# Substitutions in an antibody Fv directed at an MmcQ/YjbR family protein

The target is an MmcQ/YjbR family DNA-binding protein from Pseudomonadota.

Target sequence: MTSWQVAHELALSLPHAEERDHFGSPSFRVGGKIFAQLSKQSSKHDREAPRALVKLSSADQAALTLSDPETFSLVPSWGQHGWTYIELATADTSMLHDLLWQSWRLVAPRKWIAAHEARNRDFVR

Starting Fv, numbered sequentially along each chain: VH: EVQLLESGGGLVQPGGSLRLSCAASGFAFGRYKMSWVRQAPGKGLEWVSSITQSGDSTYYADSVKGRFTISRDNSKNTLYLQMNSLRAEDTAVYYCARLELSIDPRGTGTQVWGQGTTVTVSS VL: QAVLTQPASLSASPGASASLTCTLRSGYNVDDYFIYWYQQKPGSPPQYLLRYLSDDLKQQGSGVPSRFSGSKDASANAGILLISGLQSEDEADYYCMIRDSNDWVFGGGTKLTVL

Computed backbone of the complex, before any changes:
């Protein structure tokens, strides 16, 4: 289970992440392109389960939606572009963090991906 | 070197106004949400206000809502707090802060806090 | 009722350990939040020490010794800052903080005295 608060903090931790708020439903962008979105943060009277939206490869989307359909589902009309709902109530937090990184890598400018990977290569043995 | 430097504090009468500024340097200011946090003499920390990276959204503590306005100018790397209708309970040191972490390749997090500027609201 | 409650003071001896608690009000679940910890010395701004969600998701502050660590006591609905190997320079005020929606909420602070 992942809280809305934690999902929000994780999305903003990614390099060059910019938040745009739209009526309490934030989107997260890199280079002007969306890599994640969160549902509106619920009030005490709102009973909708919170969820995240990320872009996945077609292979990962297919594998996750098949193996864990309670957590992962296609976005109507957008699923063919890799956009995938993640139910935060059932999502593992470390997995969500990894999927946010994967979405970022699919969306980010190539030079920013290369710069990030160069720093990691210099740091990790 | 990463720095935040506040200015614009001073002595003001109740009902008066002040505008605080915070000059940022050494980091990509426009990438981060920015915040004001205050501390009354001998008291604890109190979050006052935050603003998103683009300035599209602003958030306020109930104690200042309607009286204070946070803003930013990313071309000047500067954060502002316009304080109107000041009250004695607004007397505090006001800190400019980047509360969102910058995480380095080793996985350690950094926040940035200014040294603060003092606002005194007294007759 | 305050969202975060910290004891006003705590004393411990040099070389011992101090366990500082940050209890969330009823209606908040400590497992849903990163618990941020700050040290503040007189005349200085707060210094970020660490944040803790779980053993898998935590971030130490830059230059903060590993003898400062975070944990949680879910049964008490509390975040915990553990300071081991206490040194005289650890005498300070300590604050916890959480992010509640778009608000940042601080605890009242604990004054740690090292005798």
């Amino acid at each position: 289970m992942t809280s809305w608060q934690v999902a929000h903090e994780l999305a903003l931790s990614l390099p060059h992440a910019e938040e745009r708020d739209h009526f309490g439903s934030p989107s997260f962008r890199v280079g002007g392109k969306i890599f994640a979105q969160l549902s509106k943060q619920s009030s005490k009277h709102d009973r909708e389960a919170p969820r995240a939206l990320v872009k996945l490869s077609s292979a990962d989307q297919a594998a996750l939606t098949l193996s864990d359909p309670e957590t992962f589902s296609l976005v109507p009309s957008w699923g063919q572009h890799g956009w995938t709902y993640i139910e935060l109530a059932t999502a593992d937090t470390s997995m969500l963090h990894d999927l946010l990184w994967q979405s970022w890598r699919l969306v980010a400018p190539r030079k920013w991906i290369a710069a990030h990977e160069a720093r990691n290569r210099d740091f990790v043995r | 070197e990463v720095q935040l430097l506040e200015s614009g504090g001073g002595l003001v009468q109740p009902g008066g106004s002040l505008r605080l500024s915070c000059a940022a340097s050494g980091f990509a200011f426009g990438r981060y949400k920015m915040s004001w946090v205050r501390q009354a003499p001998g008291k604890g920390l109190e979050w006052v206000s935050s603003i998103t990276q683009s300035g599209d959204s602003t958030y306020y503590a109930d104690s200042v809502k309607g009286r204070f306005t946070i803003s930013r100018d990313n071309s000047k790397n500067t954060l502002y707090l316009q304080m109107n209708s000041l009250r004695a309970e607004d007397t505090a040191v006001y800190y400019c802060a980047r509360l969102e972490l910058s995480i380095d390749p080793r996985g350690t997090g950094t926040q940035v806090w200014g040294q603060g500027t003092t606002v005194t609201v007294s007759s | 009722q305050a969202v975060l409650t910290q004891p006003a003071s705590l004393s411990a001896s040099p070389g011992a350990s101090a366990s500082l608690t940050c209890t969330l009000r009823s209606g908040y679940n400590v497992d849903d939040y990163f618990i941020y910890w700050y040290q503040q010395k007189p005349g200085s701004p707060p210094q970020y020490l660490l944040r803790y969600l779980s053993d898998d998701l935590k971030q130490q502050g830059s230059g903060v010794p590993s003898r400062f660590s975070g944990s949680k006591d879910a049964s008490a609905n509390a975040g915990i800052l553990l300071i081991s190997g206490l040194q005289s320079e650890d005498e300070a005020d300590y604050y916890c903080m959480i992010r509640d929606s778009n608000d940042w909420v601080f605890g009242g602070g604990t004054k740690l005295t090292v005798l």

None of these binders has been made or assayed; all structures and binding effects are computed predictions.

## Design 1: light-chain D32Y/R99E

Should the binder carry light-chain D32Y/R99E, its predicted affinity falls sharply. Originally, D32 in CDR-L1 makes a backbone hydrogen bond to target S3, while R99 in CDR-L3 hydrogen-bonds to target H8 and rests against E9. The variant cannot be placed reliably. A glutamate beside target E9 may be repelled, although either substitution could be responsible. The starting Fv remains the incumbent.

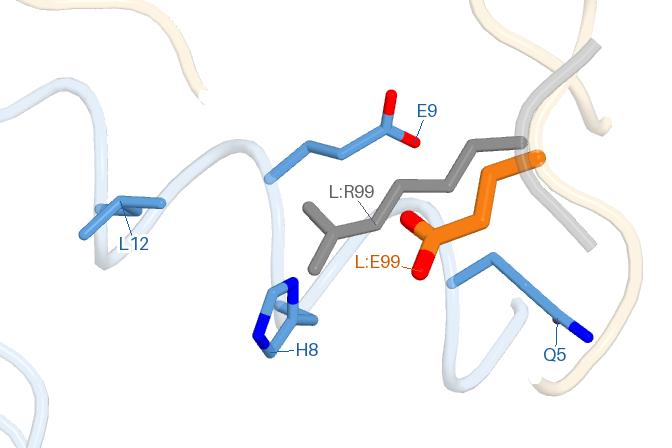
Light-chain R99E, with the old side chain gray, the new one orange, and target Q5, H8, E9 and L12 blue. Each close-up shows one of several predicted models, with close polar atoms joined by dashes; the description keeps to bonds found in a majority of the models.

## Design 2: heavy-chain Y59R/E100T

Heavy-chain Y59R/E100T, compared with the incumbent, produces looser predicted binding and is discarded. Y59 in CDR-H2 only grazes target D21, as E100 in CDR-H3 does target L12. These marginal contacts do not explain the loss, and the variant's pose is uncertain.

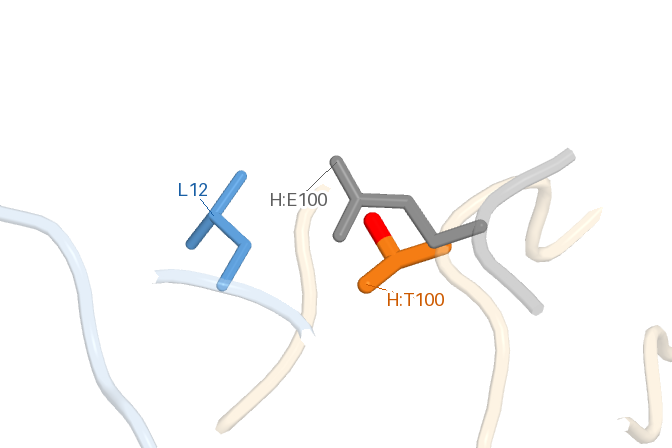
Heavy-chain E100T with target L12.

## Design 3: light-chain F34N

In this model, light-chain F34N appears to leave the Fv much worse at binding, so the incumbent stands. F34 in CDR-L1 lies against V6 and E9 on a target helix, and no dependable pose emerges with asparagine. A small polar amide probably cannot replace the ring's broad nonpolar surface.

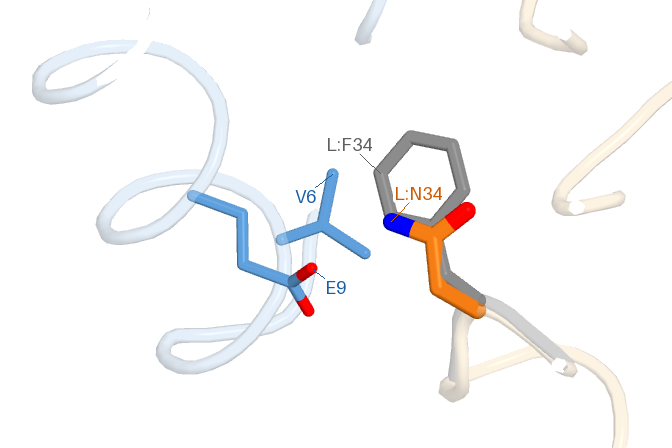
Light-chain F34N, overlaid on the earlier pose, with target V6 and E9.

## Design 4: heavy-chain P105V/light-chain F34K

Built from the incumbent, the heavy-chain P105V/light-chain F34K variant is predicted to be much the weaker binder and is dropped. P105 in CDR-H3 normally meets target F123, and light-chain F34 covers target V6 and E9; the new contacts are unresolved. Lysine might in principle pair with E9, but any such attraction seems insufficient to offset replacing both rings.

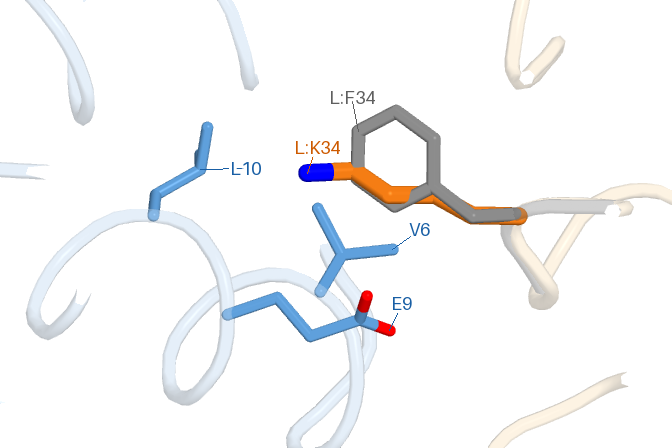
Light-chain F34K, overlaid on the earlier pose, with target V6, E9 and L10.

## Design 5: light-chain F34V/D100G

Following light-chain F34V/D100G, the modelled complex shows impaired binding, and neither substitution is kept. D100 in CDR-L3 only brushes target Q5, and the variant has no reliable placement. Valine is nonpolar but may be too short to span target V6 and E9 as F34 does; glycine could also loosen CDR-L3.

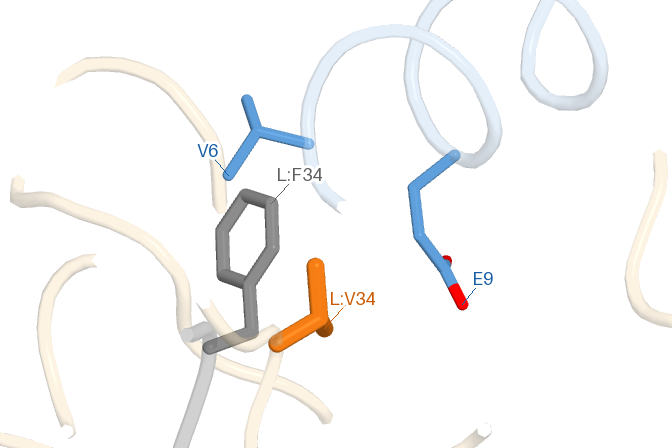
Light-chain F34V with target V6 and E9.

## Design 6: heavy-chain R106S

Should the binder carry heavy-chain R106S, its affinity is expected to rise, making this design the incumbent. R106 in CDR-H3 leans on target F123, whereas serine finds no consistent partner. The hydrogen bond from light-chain R99 to target H8 also disappears. These lost contacts do not account for the gain.

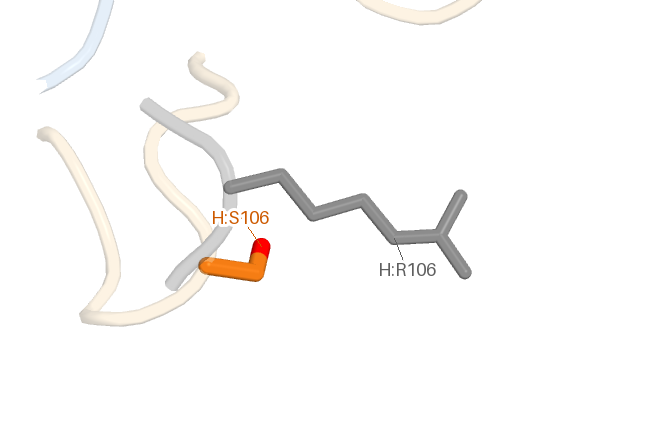
Heavy-chain R106S, with the old binder overlaid on the new pose and no target residue near enough to draw.

## Design 7: heavy-chain K33G/light-chain N102D

Against the incumbent, heavy-chain K33G/light-chain N102D produces far looser computed binding and is rejected. Glycine removes the CDR-H1 salt bridge to target E19. In CDR-L3, D102 exchanges asparagine's faint contacts for a hydrogen bond to target Q41. The pose shifts, bringing heavy-chain E100 near target E19. Replacing attraction with repulsion there plausibly outweighs the hydrogen bonds gained, though neither substitution is tested alone.

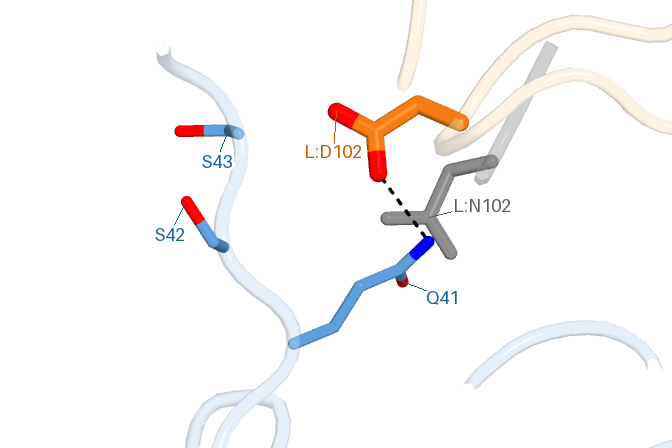
Light-chain N102D with target Q41, S42 and S43, the old binder overlaid on the new pose.

## Design 8: heavy-chain S57D

In this model, heavy-chain S57D appears to make the Fv a poorer binder and is not retained. Both serine and aspartate at this CDR-H2 position only skim target D21. Elsewhere, heavy-chain R31 loses its hydrogen bond to target H16, and light-chain F34 loses contact with target V6. Repulsion between the aspartates may disturb the wider fit.

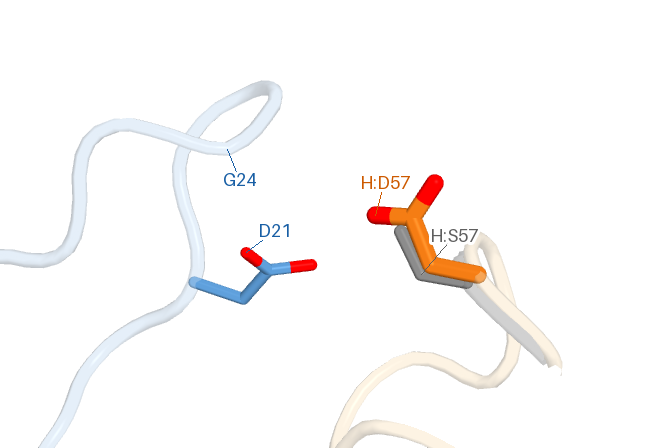
Heavy-chain S57D with target D21 and G24, the old binder overlaid on the new pose.

## Design 9: heavy-chain Q53I/light-chain N102Q

The heavy-chain Q53I/light-chain N102Q variant is predicted to bind far more weakly than the incumbent and is set aside. Q53 in CDR-H2 hydrogen-bonds to the backbone of target A17 and contacts E18. Isoleucine's side chain cannot make that bond and settles against target E19, while light-chain Q102 meets target Q41. The shifted pose gains a salt bridge to target E18, but breaks bonds to H16 and S3 and puts heavy-chain D56 near the like-charged target D21, apparently a poor exchange.

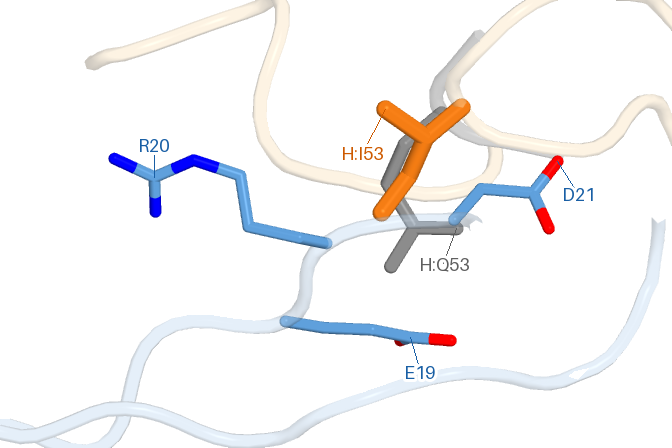
Heavy-chain Q53I with target E19, R20 and D21, the old binder overlaid on the new pose.

## Design 10: heavy-chain S57N/light-chain L57K

Following heavy-chain S57N/light-chain L57K, predicted binding is severely impaired, and the incumbent stays. Heavy-chain S57 scarcely reaches target D21, but light-chain L57 in CDR-L2 nestles among target L10, T93 and H97. Partly burying a charge there may be costly, although the variant yields no trustworthy pose and the two effects cannot be separated.

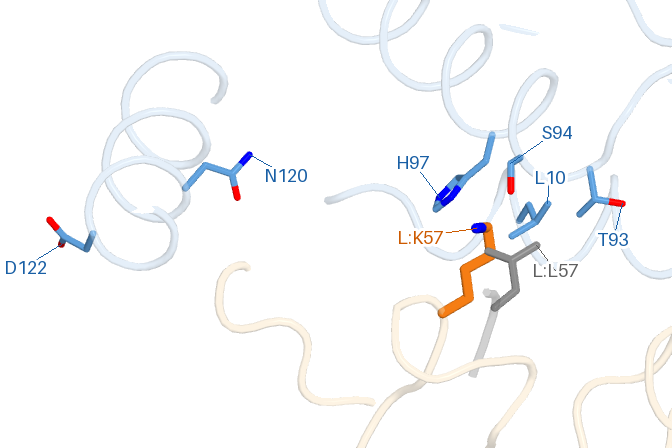
Light-chain L57K with target residues including L10, T93 and H97.

## Design 11: heavy-chain R31D/light-chain N102S

Should the binder carry heavy-chain R31D/light-chain N102S, its computed affinity rises, and both substitutions are carried forward. In CDR-H1, D31 gives up arginine's hydrogen bond and packing with target H16. Light-chain S102 loses asparagine's glancing contacts with target H8, E19 and D21. The benefit may be indirect: heavy-chain Q53 now bonds to the backbone of target E19, heavy-chain E100 meets target L12, and light-chain R99 rests on target H8.

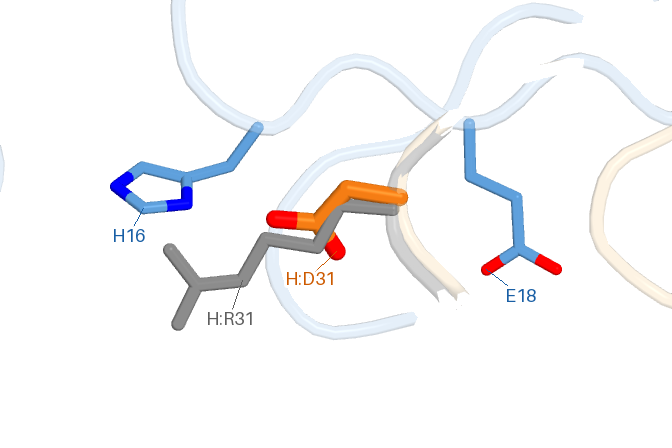
Heavy-chain R31D with target H16 and E18.

## Design 12: light-chain R99L/S101G

Light-chain R99L/S101G produces tighter predicted binding than the incumbent and replaces it. L99 keeps arginine's contact with target E9 but not H8, and G101 forfeits serine's hydrogen bond to target Q41. Both new residues make backbone hydrogen bonds to target Q5. The pose shifts, and heavy-chain T52 and S54 engage target E18, while some contacts with V6, L12 and E19 lapse. Smaller side chains may let CDR-L3 sit more snugly against the helix.

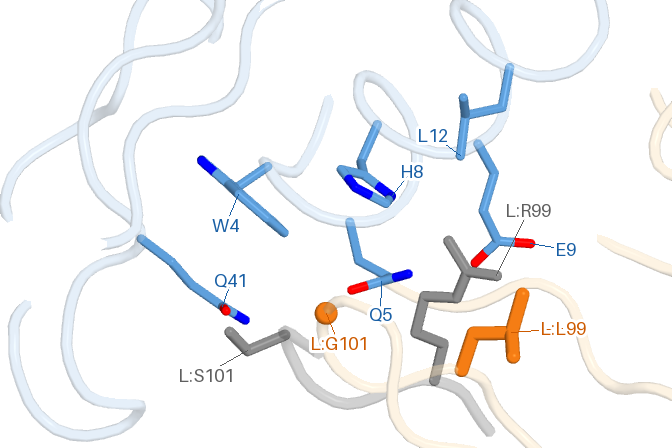
Light-chain R99L/S101G with target W4, Q5, H8, E9, L12 and Q41.

## Design 13: heavy-chain I103D/light-chain F34K

In this model, heavy-chain I103D/light-chain F34K appears to leave the Fv far worse at binding and is discarded. In the incumbent, I103 in CDR-H3 abuts target S13, and light-chain F34 covers target E9 and L10. The variant's placement is unresolved. Introducing charges at two nonpolar contacts probably disrupts packing along the helix.

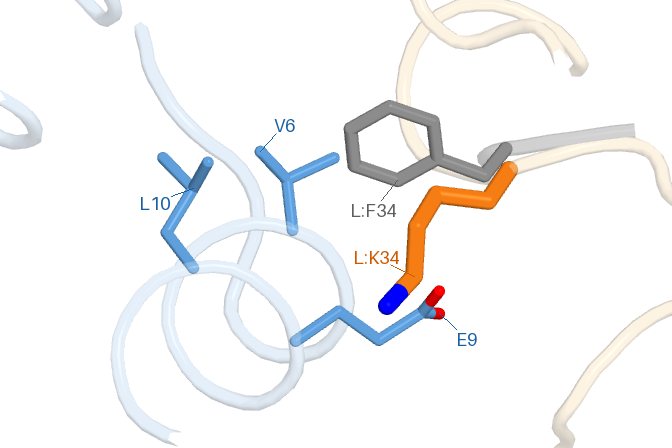
Light-chain F34K, superposed on the earlier pose, with target V6, E9 and L10.

## Design 14: light-chain D32T/D100T

Derived from the incumbent, the light-chain D32T/D100T variant is computed to be much the weaker binder and is dropped. T32 preserves the backbone hydrogen bond to target S3 but not the packing. T100 loses aspartate's hydrogen bond to target Q41 and only grazes Q5. Heavy-chain T52 and S54 also lose contacts with target E18, and added packing at target V6 and H97 apparently fails to compensate.

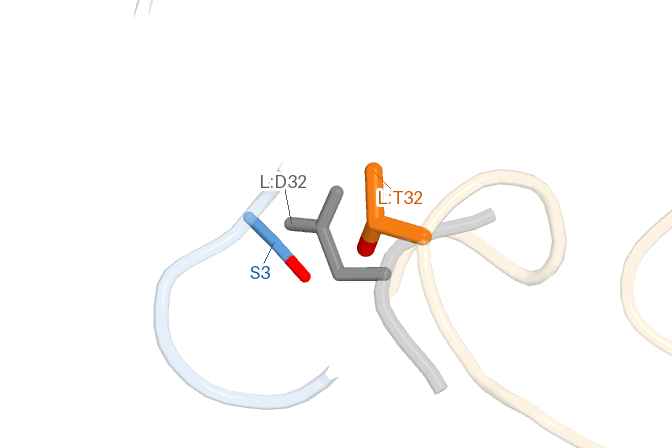
Light-chain D32T with target S3.

## Design 15: light-chain G101S

Following light-chain G101S, the modelled complex shows impaired binding, so glycine is kept. The backbone hydrogen bond to target Q5 survives, but neighbouring light-chain D100 loses its bond to target Q41. This reversion isolates a contribution from glycine, whose flexibility may help position D100.

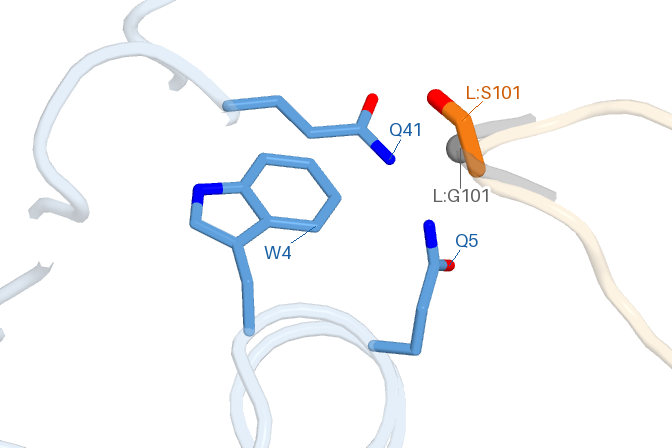
Light-chain G101S with target W4, Q5 and Q41.

## Heavy-chain R31D/R106S with light-chain R99L/S101G/N102S

Design 12 is the best overall, with a confidently modelled interface and far stronger predicted binding than the starting Fv.

Final sequence: VH: EVQLLESGGGLVQPGGSLRLSCAASGFAFGDYKMSWVRQAPGKGLEWVSSITQSGDSTYYADSVKGRFTISRDNSKNTLYLQMNSLRAEDTAVYYCARLELSIDPSGTGTQVWGQGTTVTVSS VL: QAVLTQPASLSASPGASASLTCTLRSGYNVDDYFIYWYQQKPGSPPQYLLRYLSDDLKQQGSGVPSRFSGSKDASANAGILLISGLQSEDEADYYCMILDGSDWVFGGGTKLTVL

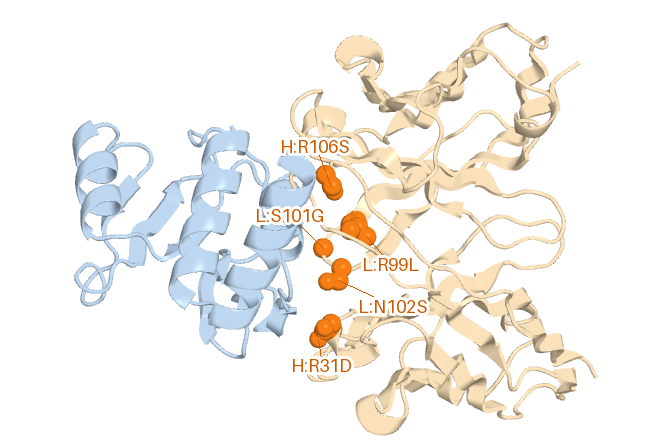
The final complex, with the target pale blue, the binder pale orange and side chains that differ from the start as orange spheres.

Along the target helix spanning Q5 to S13, the predictions favor nonpolar packing: an aromatic ring at light-chain 34, leucines at light-chain 53, 57 and 99, and heavy-chain L101 and I103. Light-chain Y36 adds a hydrogen bond to target E9. They also favor light-chain G101 against target Q5, with light-chain D32 and D100 retained for target S3 and Q41. Near target F123, serine is preferred to arginine at heavy-chain 106.

At the largely acidic target segment from A17 to D21, the predictions favor polar partners: heavy-chain K33 for the salt bridge to target E19, and heavy-chain T52, Q53, S54, S57 and Y59 for hydrogen bonds.

They disfavor replacing light-chain F34 or placing aspartate at heavy-chain 57. On the weaker evidence of paired substitutions, they also disfavor removing heavy-chain K33 or Q53, and introducing lysine at light-chain 57 or an acid at light-chain 99 or heavy-chain 103.